Minibinder designs against an FHA domain-containing protein

The target is an FHA domain-containing protein from the melanogaster group.

Target sequence: MAYYLEHVLVGNRIQLNEGVQVLGRHSQCTCIMKYDYMSRFHALVLVKHGKIFIKELDTNNGVFINYSPERIGTEWQELSVGDDLCFGVKINGEVAVEIPVTFGIFTVKAEELHSHHSLAVVDGSNVHHTGEPSSSP

Starting binder sequence: SERERLRRMIRALKRRIRILQEVYRTFEREAEALLRRYRRLLRRNRGSRELAAEYREKIAAVKAHRENVRRHHRGLMARLNAELAALERALA

The two are predicted to dock like this:
Amino acid sequence: MAYYLEHVLVGNRIQLNEGVQVLGRHSQCTCIMKYDYMSRFHALVLVKHGKIFIKELDTNNGVFINYSPERIGTEWQELSVGDDLCFGVKINGEVAVEIPVTFGIFTVKAEELHSHHSLAVVDGSNVHHTGEPSSSP
Amino acid sequence: SERERLRRMIRALKRRIRILQEVYRTFEREAEALLRRYRRLLRRNRGSRELAAEYREKIAAVKAHRENVRRHHRGLMARLNAELAALERALA
């Protein structure tokens, strides 16, 4: 199981490798994320045994799961696939507000580690599948 | 109760859809403003072959990015609306 964050608008992906990942704007982070109001060292993510957890570091602006009005804080919180994360911004869904693409709003996603399509090369001209060996999950 | 849980899930999903729609609307406004700016700069610099080429490239890049975002957004909304419909059927 490979976890990643996918930006809710742009769709760019940030891979979350096994172990502890450091999320922030600083070049020393393992996941460099240059979004508005993110701290240099904003959050930790732990990927372990098919589970994923998050907590804040010393950030002024916090992390919010699923648009909660309350930041998660510095204790580990388990994430689920499909959770939305807001890094450093709090989204109020009751009033139309400007939510620019520079806000760090991501969805937690997962995919199988060896999800390669085996693309068959057909001798005819009907349907093209270019082959790679596919691996099962 | 199970019905109360479903109502909470439906409310949460509707809220998520509204927020993501607002994110998308903001992007569309920003993309359109950027295109207007580059088109204006292109007109102002039509006498410079190099600058005109640069602004045409920037316009094409913004349009391509906008199409990628539109496709991503449509897919996301289709999935979430299908999920919402399933929850509403379960409540009915």

Nothing here is measured in a lab: every structure and every outcome is a computed prediction.

The first design makes Leu20Phe and Tyr24Arg in the binder's first helix, where Leu20 rests on target Val8 and Tyr24 on target Leu9. The pair is predicted to leave the binder about as potent as before, so the starting design remains the incumbent, the best so far. Phe20 keeps Val8 and reaches target Asp84, while Arg24 only grazes Leu9, and binder Glu22 loses target Ile99. Small gains and losses may cancel.

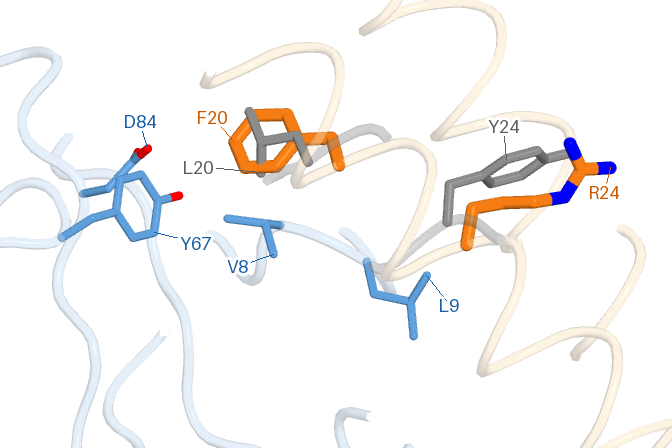
Leu20Phe and Tyr24Arg near target Val8, Leu9, Tyr67 and Asp84, with old side chains gray, new ones orange and target residues blue. Dashes in these pictures mark polar contacts in a single prediction; the description keeps to bonds found in a majority of the models.

Leu20Asn and Val23Asp replace the binder's contacts with target Val8 and with target Leu9 and Ile99, respectively. When they are modeled, the complex is greatly destabilized, and the incumbent stays. No reliable pose emerges. Burying an amide and a carboxylate against hydrocarbon probably costs them their water with nothing in return.

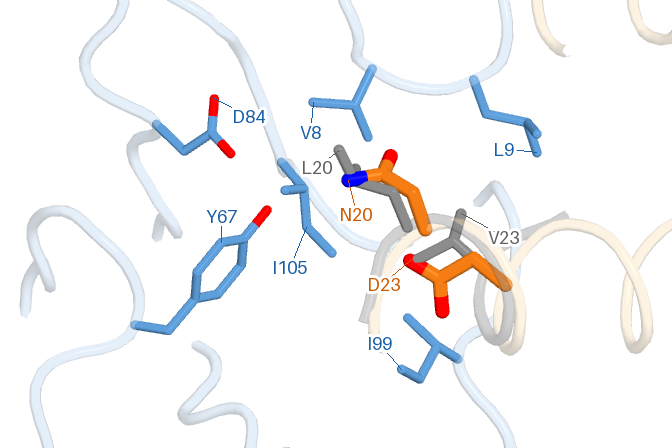
Val23Asp and Leu20Asn laid onto the incumbent's pose, near target Val8, Leu9, Ile99 and Ile105.

The next design combines Arg16Leu, Glu22Leu and Tyr24Phe. Arg16 forms a salt bridge with target Asp84, Glu22 lies against target Ile99, and Tyr24 touches target Leu9. The binder is predicted to underperform the incumbent by a wide margin and cannot be placed with confidence. Leucine cannot pair with Asp84, which makes position 16 a plausible cause, though the three mutations are not separated.

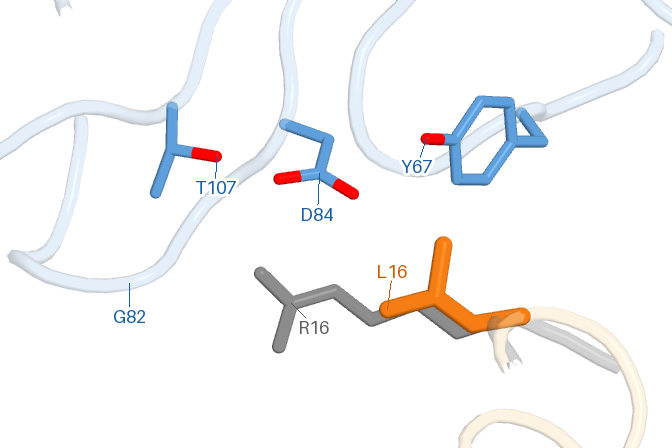
Arg16Leu laid onto the incumbent's pose, near target Tyr67, Gly82, Asp84 and Thr107.

Arg16His changes the same salt-bridging residue, and Arg79Tyr removes a second-helix positive charge close to target Lys109. In silico, the pair should lower affinity sharply, and it is dropped. The pose is again uncertain. Histidine is shorter than arginine and mostly neutral, so it is probably a poor partner for target Asp84.

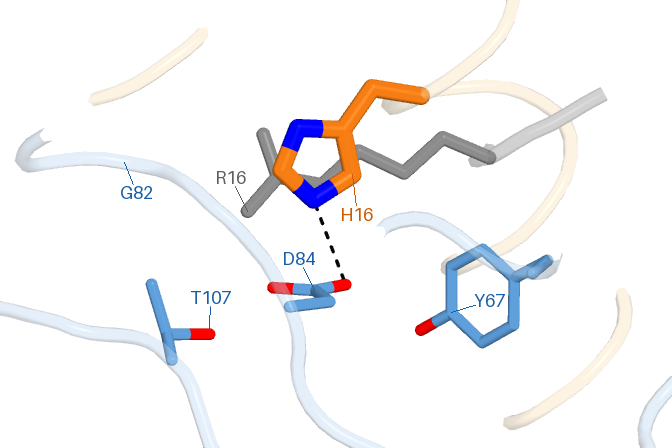
Arg16His near target Tyr67, Gly82, Asp84 and Thr107.

Leu20Tyr and Glu22Trp put aromatic rings where the binder touches target Val8 and Ile99. They render the binder more potent in the prediction, and this design becomes the incumbent. Tyr20 keeps Val8 and hydrogen bonds to target Asp84, while Trp22 spreads across target Val95, Ala96 and Ile99. The broad indole likely suits that nonpolar loop better than glutamate does, but either mutation could supply the gain.

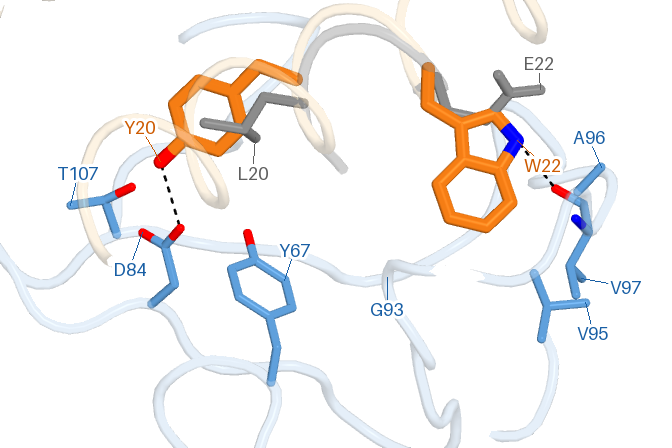
Glu22Trp and Leu20Tyr near target Tyr67, Asp84, Gly93, Val95, Ala96 and Thr107.

Asn68His and Arg79Glu both fall in the second helix. Asn68 has no consistent partner, and Arg79 sits near the like charge of target Lys109. The modeled complex is stabilized, and both mutations carry forward. His68 lies against target Val10 and hydrogen bonds to its backbone, while Glu79 makes no lasting contact. The new anchor, relief of charge repulsion, or both could account for this.

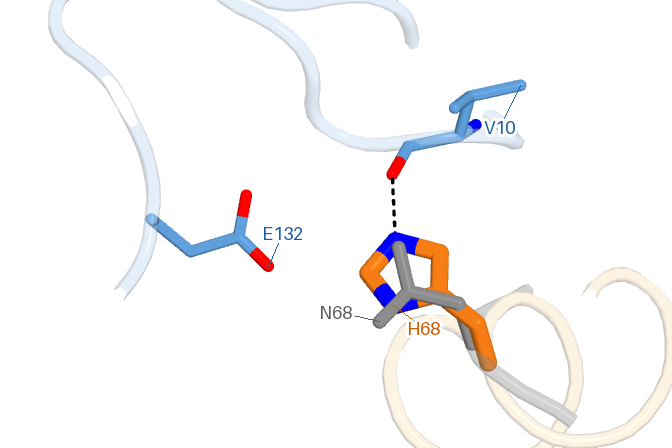
Asn68His with target Val10 and Glu132.

Ile19Gln alters a residue nestled against target Tyr67, Ile91 and Gly93, and His68Asn takes back the ring at target Val10. This binder is predicted to fall far short of the incumbent, which is kept. The pose shifts, Gln19 retains only Tyr67, and Asn68 has no regular contact. Loosening a hold on each helix at once may be what lets the binder slide.

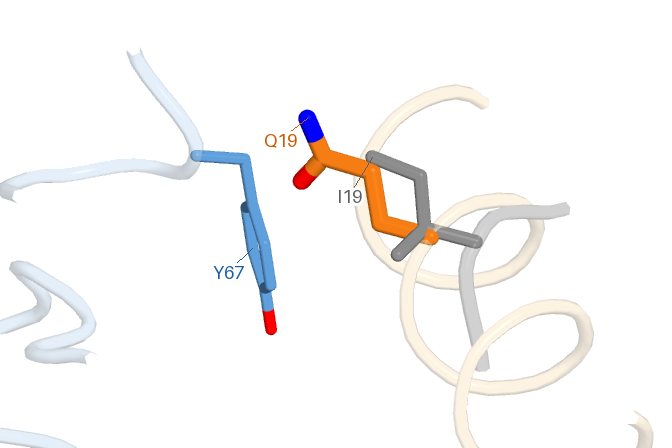
Ile19Gln beside target Tyr67, with the incumbent laid onto the new pose.

His72Phe is made alone. His72 hydrogen bonds to the backbone of target Val8 and touches Leu9, Val10 and Gly11. In silico, the mutation should raise affinity, and it joins the incumbent. Phe72 gives up the hydrogen bond, keeps the other three contacts and adds target Glu6. Covering this largely nonpolar turn with a hydrophobic ring appears to be worth more than the polar bond.

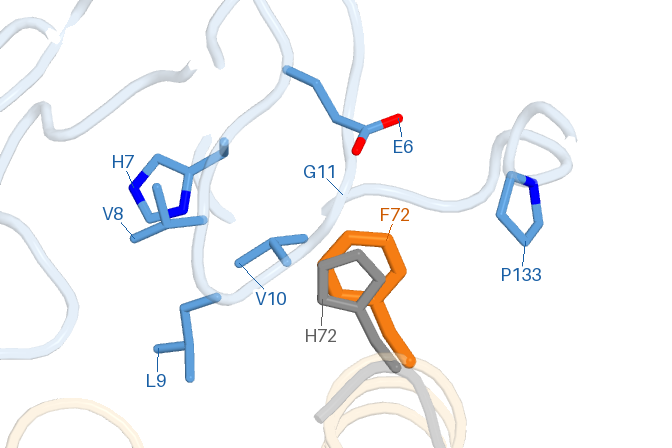
His72Phe over target residues Glu6 through Gly11, with Pro133.

Tyr20His comes with Ala61Glu. Tyr20 touches target Val8 and hydrogen bonds to target Asp84 and Thr107, whereas Ala61 has no regular target contact. Together they render the binder far less potent in the model, and neither is kept. No trustworthy pose is found. Histidine may be too polar for the site beside Val8, though the new charge at 61 could also be responsible.

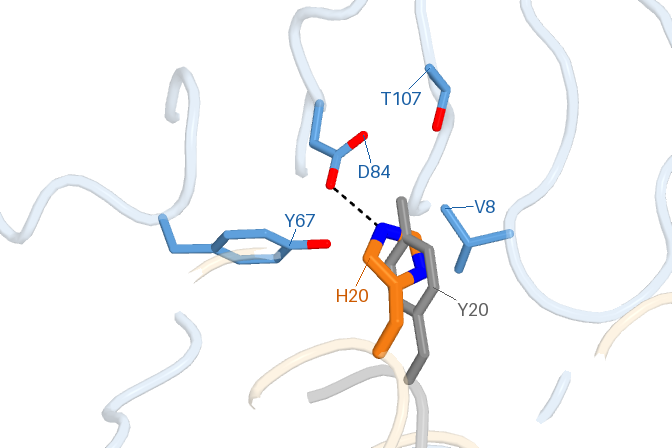
Tyr20His near target Val8, Tyr67, Asp84 and Thr107.

Arg16Val and Phe72Val each shorten a side chain. Arg16 bonds to target Asp84 and the Gly82 backbone, and Phe72 covers target Glu6 and Leu9 through Gly11. When the pair is modeled, the complex is severely destabilized and has no dependable pose, so the incumbent stands. Valine likely can replace neither the charge nor the broad ring, and it also favors helices less.

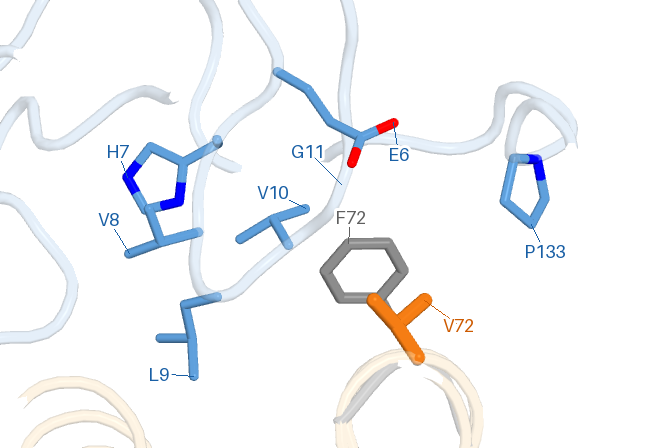
Phe72Val laid onto the incumbent's pose, near target Glu6 through Gly11 and Pro133.

Tyr20Leu restores the original residue in place of the tyrosine bonded to target Asp84 and Thr107. It is paired with Glu30Asn, at a position that only brushes target Pro100 and Val101. The binder is predicted to outperform the incumbent and replaces it. Leu20 touches just Val8, and binder Arg16 now bonds to Thr107, letting go of Gly82. Asn30 hydrogen bonds to the backbone of target Ile99 and meets Val101. The tyrosine's bonds thus seem dispensable, and a neutral residue at 30 may sit more easily near target Glu98.

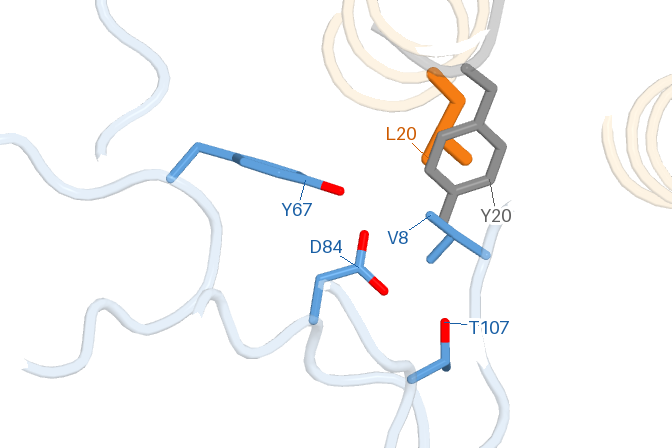
Tyr20Leu near target Val8, Tyr67, Asp84 and Thr107.

Gln21Asn, Thr26Arg and His65Leu are made together. In the incumbent, neither Gln21 nor Thr26 holds a contact, and His65 rests on target Val10. In silico, the trio should raise affinity, and all three carry forward. Arg26 runs along target Val97, Glu98 and Ile99, hydrogen bonds to the Ala96 backbone, and makes a main-chain hydrogen bond with Ile99. Leu65 meets target Val101, Asn21 remains unengaged, and Asn30 trades its Ile99 bond and Val101 contact for Glu98. A long, positive side chain plausibly suits this acidic loop, though Leu65 may share the credit.

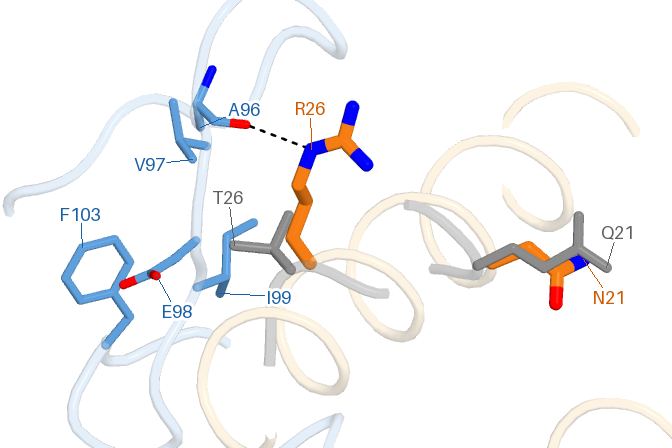
Thr26Arg and Gln21Asn, with target Ala96 through Ile99 and Phe103.

Val23Ile enlarges the residue against target Leu9 and Ile99, and His68Phe replaces the one bonded to the target Val10 backbone. Predicted potency is essentially unchanged, so the incumbent is retained. Ile23 additionally reaches target Tyr67, Ile91 and Ile105, while Phe68 stays on Val10 without the hydrogen bond. Extra packing may offset the lost bond, or neither change may matter much.

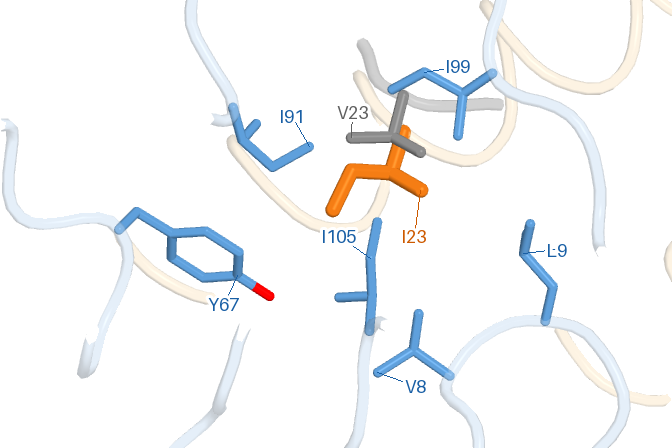
Val23Ile among target Val8, Leu9, Tyr67, Ile91, Ile99 and Ile105.

Leu65His reverts the residue on target Val101, and Glu79Asp shortens one that just skims target Lys109. The modeled complex is destabilized, and the pair is set aside. His65 returns to target Val10, Asp79 has no steady partner, and binder Trp22 loses target Ile91. This fits a preference for leucine against Val101, although aspartate could also weaken the helix.

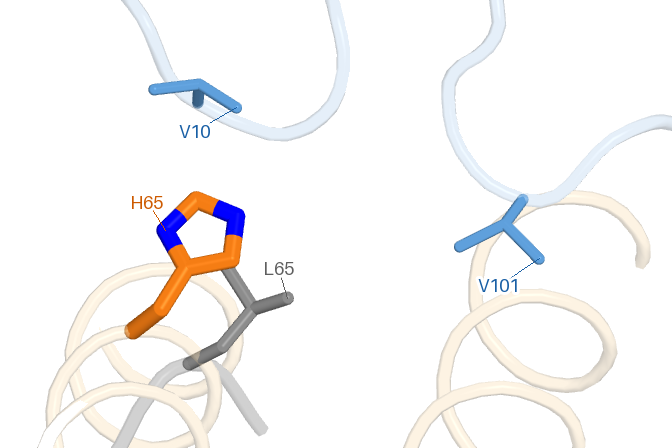
Leu65His with target Val10 and Val101.

The next design makes Arg16Asn, Arg26Trp and Val69Met. Arg16 holds target Asp84 and Thr107, Arg26 follows the target loop from Ala96 to Ile99, and Val69 touches target Leu9. The binder is predicted to trail the incumbent badly and is discarded. With no credible pose, the new contacts cannot be read. Losing both arginines from an acidic face is a likely cause, and methionine may also crowd Leu9.

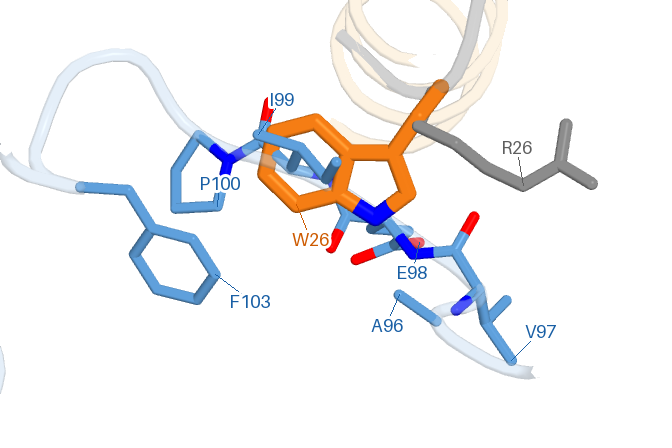
Arg26Trp laid onto the incumbent's pose, near target Ala96 through Pro100 and Phe103.

Phe27Val is a single mutation of the ring that lies on target Leu9 and Val101. In silico, it should lower affinity, so Phe27 stays. Val27 keeps Leu9 but touches Ile99 instead of Val101. Binder Arg26 loses its main-chain bond to target Ile99, and binder Asn30 loses target Pro100. The ring's bulk seems to fill the space between two target loops and help seat its neighbors.

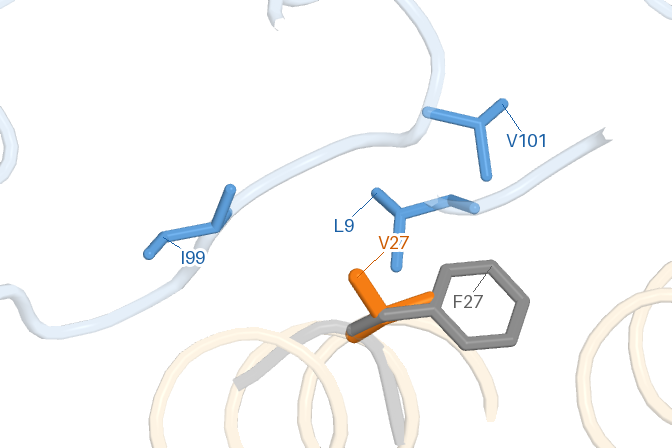
Phe27Val near target Leu9, Ile99 and Val101.

Leu20Gln and Val69Ile change the residues on target Val8 and Leu9, respectively. They render the binder much less potent in the prediction and are not adopted. The binder takes a different pose, with Gln20 bonded to the backbone of target Asn66 and Ile69 against target Tyr67 and Ile91. As with asparagine and histidine, a polar residue at 20 may fail to hold Val8, though each is tested alongside another mutation.

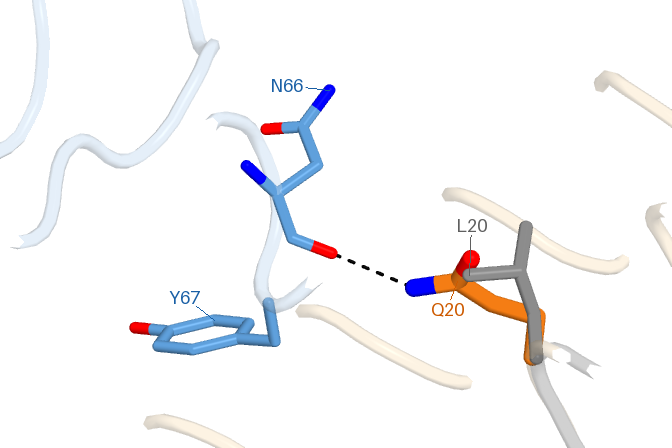
Leu20Gln near target Asn66 and Tyr67, with the incumbent laid onto the new pose.

Ile19Phe, Tyr24Ile and Glu79Ala form the next design. Ile19 sits on target Tyr67, while Tyr24 and Glu79 make only glancing contact with target Leu9 and Lys109. When these are modeled, the complex is strongly destabilized, and the incumbent remains. Phe19 adds target Ile105 and Ile24 settles on Leu9, but the pose shifts and binder Trp22 and Val23 both lose target Ile99. The larger ring at 19 may push the helix off that loop.

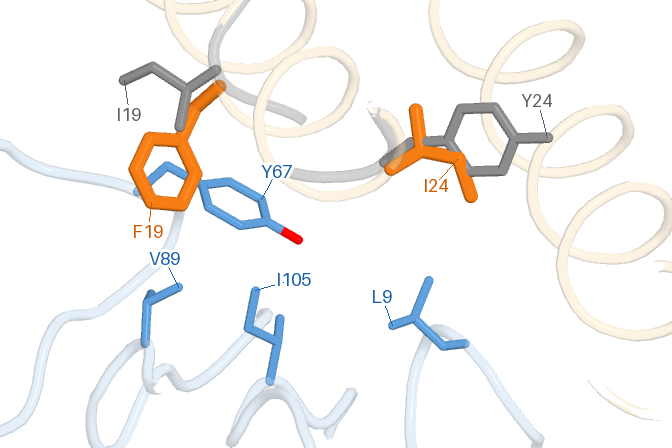
Ile19Phe and Tyr24Ile near target Leu9, Tyr67, Val89 and Ile105, with the incumbent laid onto the new pose.

Arg26Tyr and His68Ile replace two residues that bond to the target backbone, Arg26 at Ala96 and Ile99, and His68 at Val10. The binder is predicted to underperform the incumbent heavily, and both are rejected. Tyr26 touches Ala96 and Ile99 without hydrogen bonding, Ile68 hardly reaches Val10, and binder Asn30 loses target Glu98 and Pro100. Nonpolar contact alone probably cannot replace both sets of bonds.

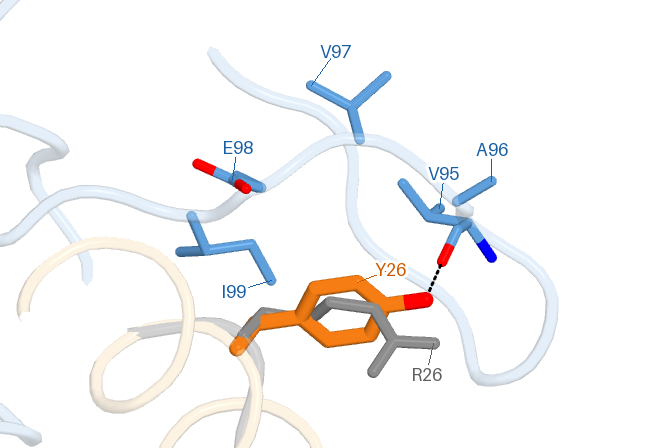
Arg26Tyr beside target Val95 through Ile99.

The best design overall is the incumbent formed by adding Gln21Asn, Thr26Arg and His65Leu. It also carries Glu22Trp, Glu30Asn, Asn68His, His72Phe and Arg79Glu. It is predicted to bind far better than the starting design, with a confidently modeled interface.

Final binder sequence: SERERLRRMIRALKRRIRILNWVYRRFERNAEALLRRYRRLLRRNRGSRELAAEYREKIAAVKALREHVRRFHRGLMAELNAELAALERALA

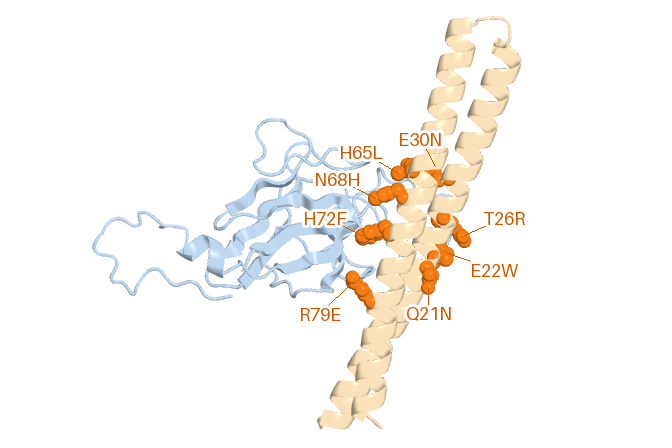
The whole final complex, with the target pale blue, the binder pale orange and side chains that differ from the start as orange spheres.

The predictions favor a binder that covers the target's Val8 to Val10 turn and its Ile91 to Val101 loop with hydrophobic side chains. Phenylalanines at binder positions 27 and 72 have the clearest support, since each position is tested alone. Around them, the favored set is isoleucine at 19 on target Tyr67, leucine at 20 on Val8, tryptophan at 22 on the loop, valine or isoleucine at 23 on Leu9 and Ile99, leucine at 65 on Val101, and valine at 69 on Leu9. Position 20 also appears to tolerate phenylalanine or tyrosine.

The favored polar residues are binder Arg16 for target Asp84 and Thr107, Arg26 for the backbone from Ala96 to Ile99, and His68 for the Val10 backbone, with a neutral residue at 30 and no positive charge at 79. The predictions argue against shrinking either phenylalanine, replacing Arg16 or Arg26, enlarging 19, or putting amides, histidine or charges into the hydrophobic sites at 19, 20 and 23. Most of these preferences are inferred from mutations made together, so the share of any one position remains uncertain.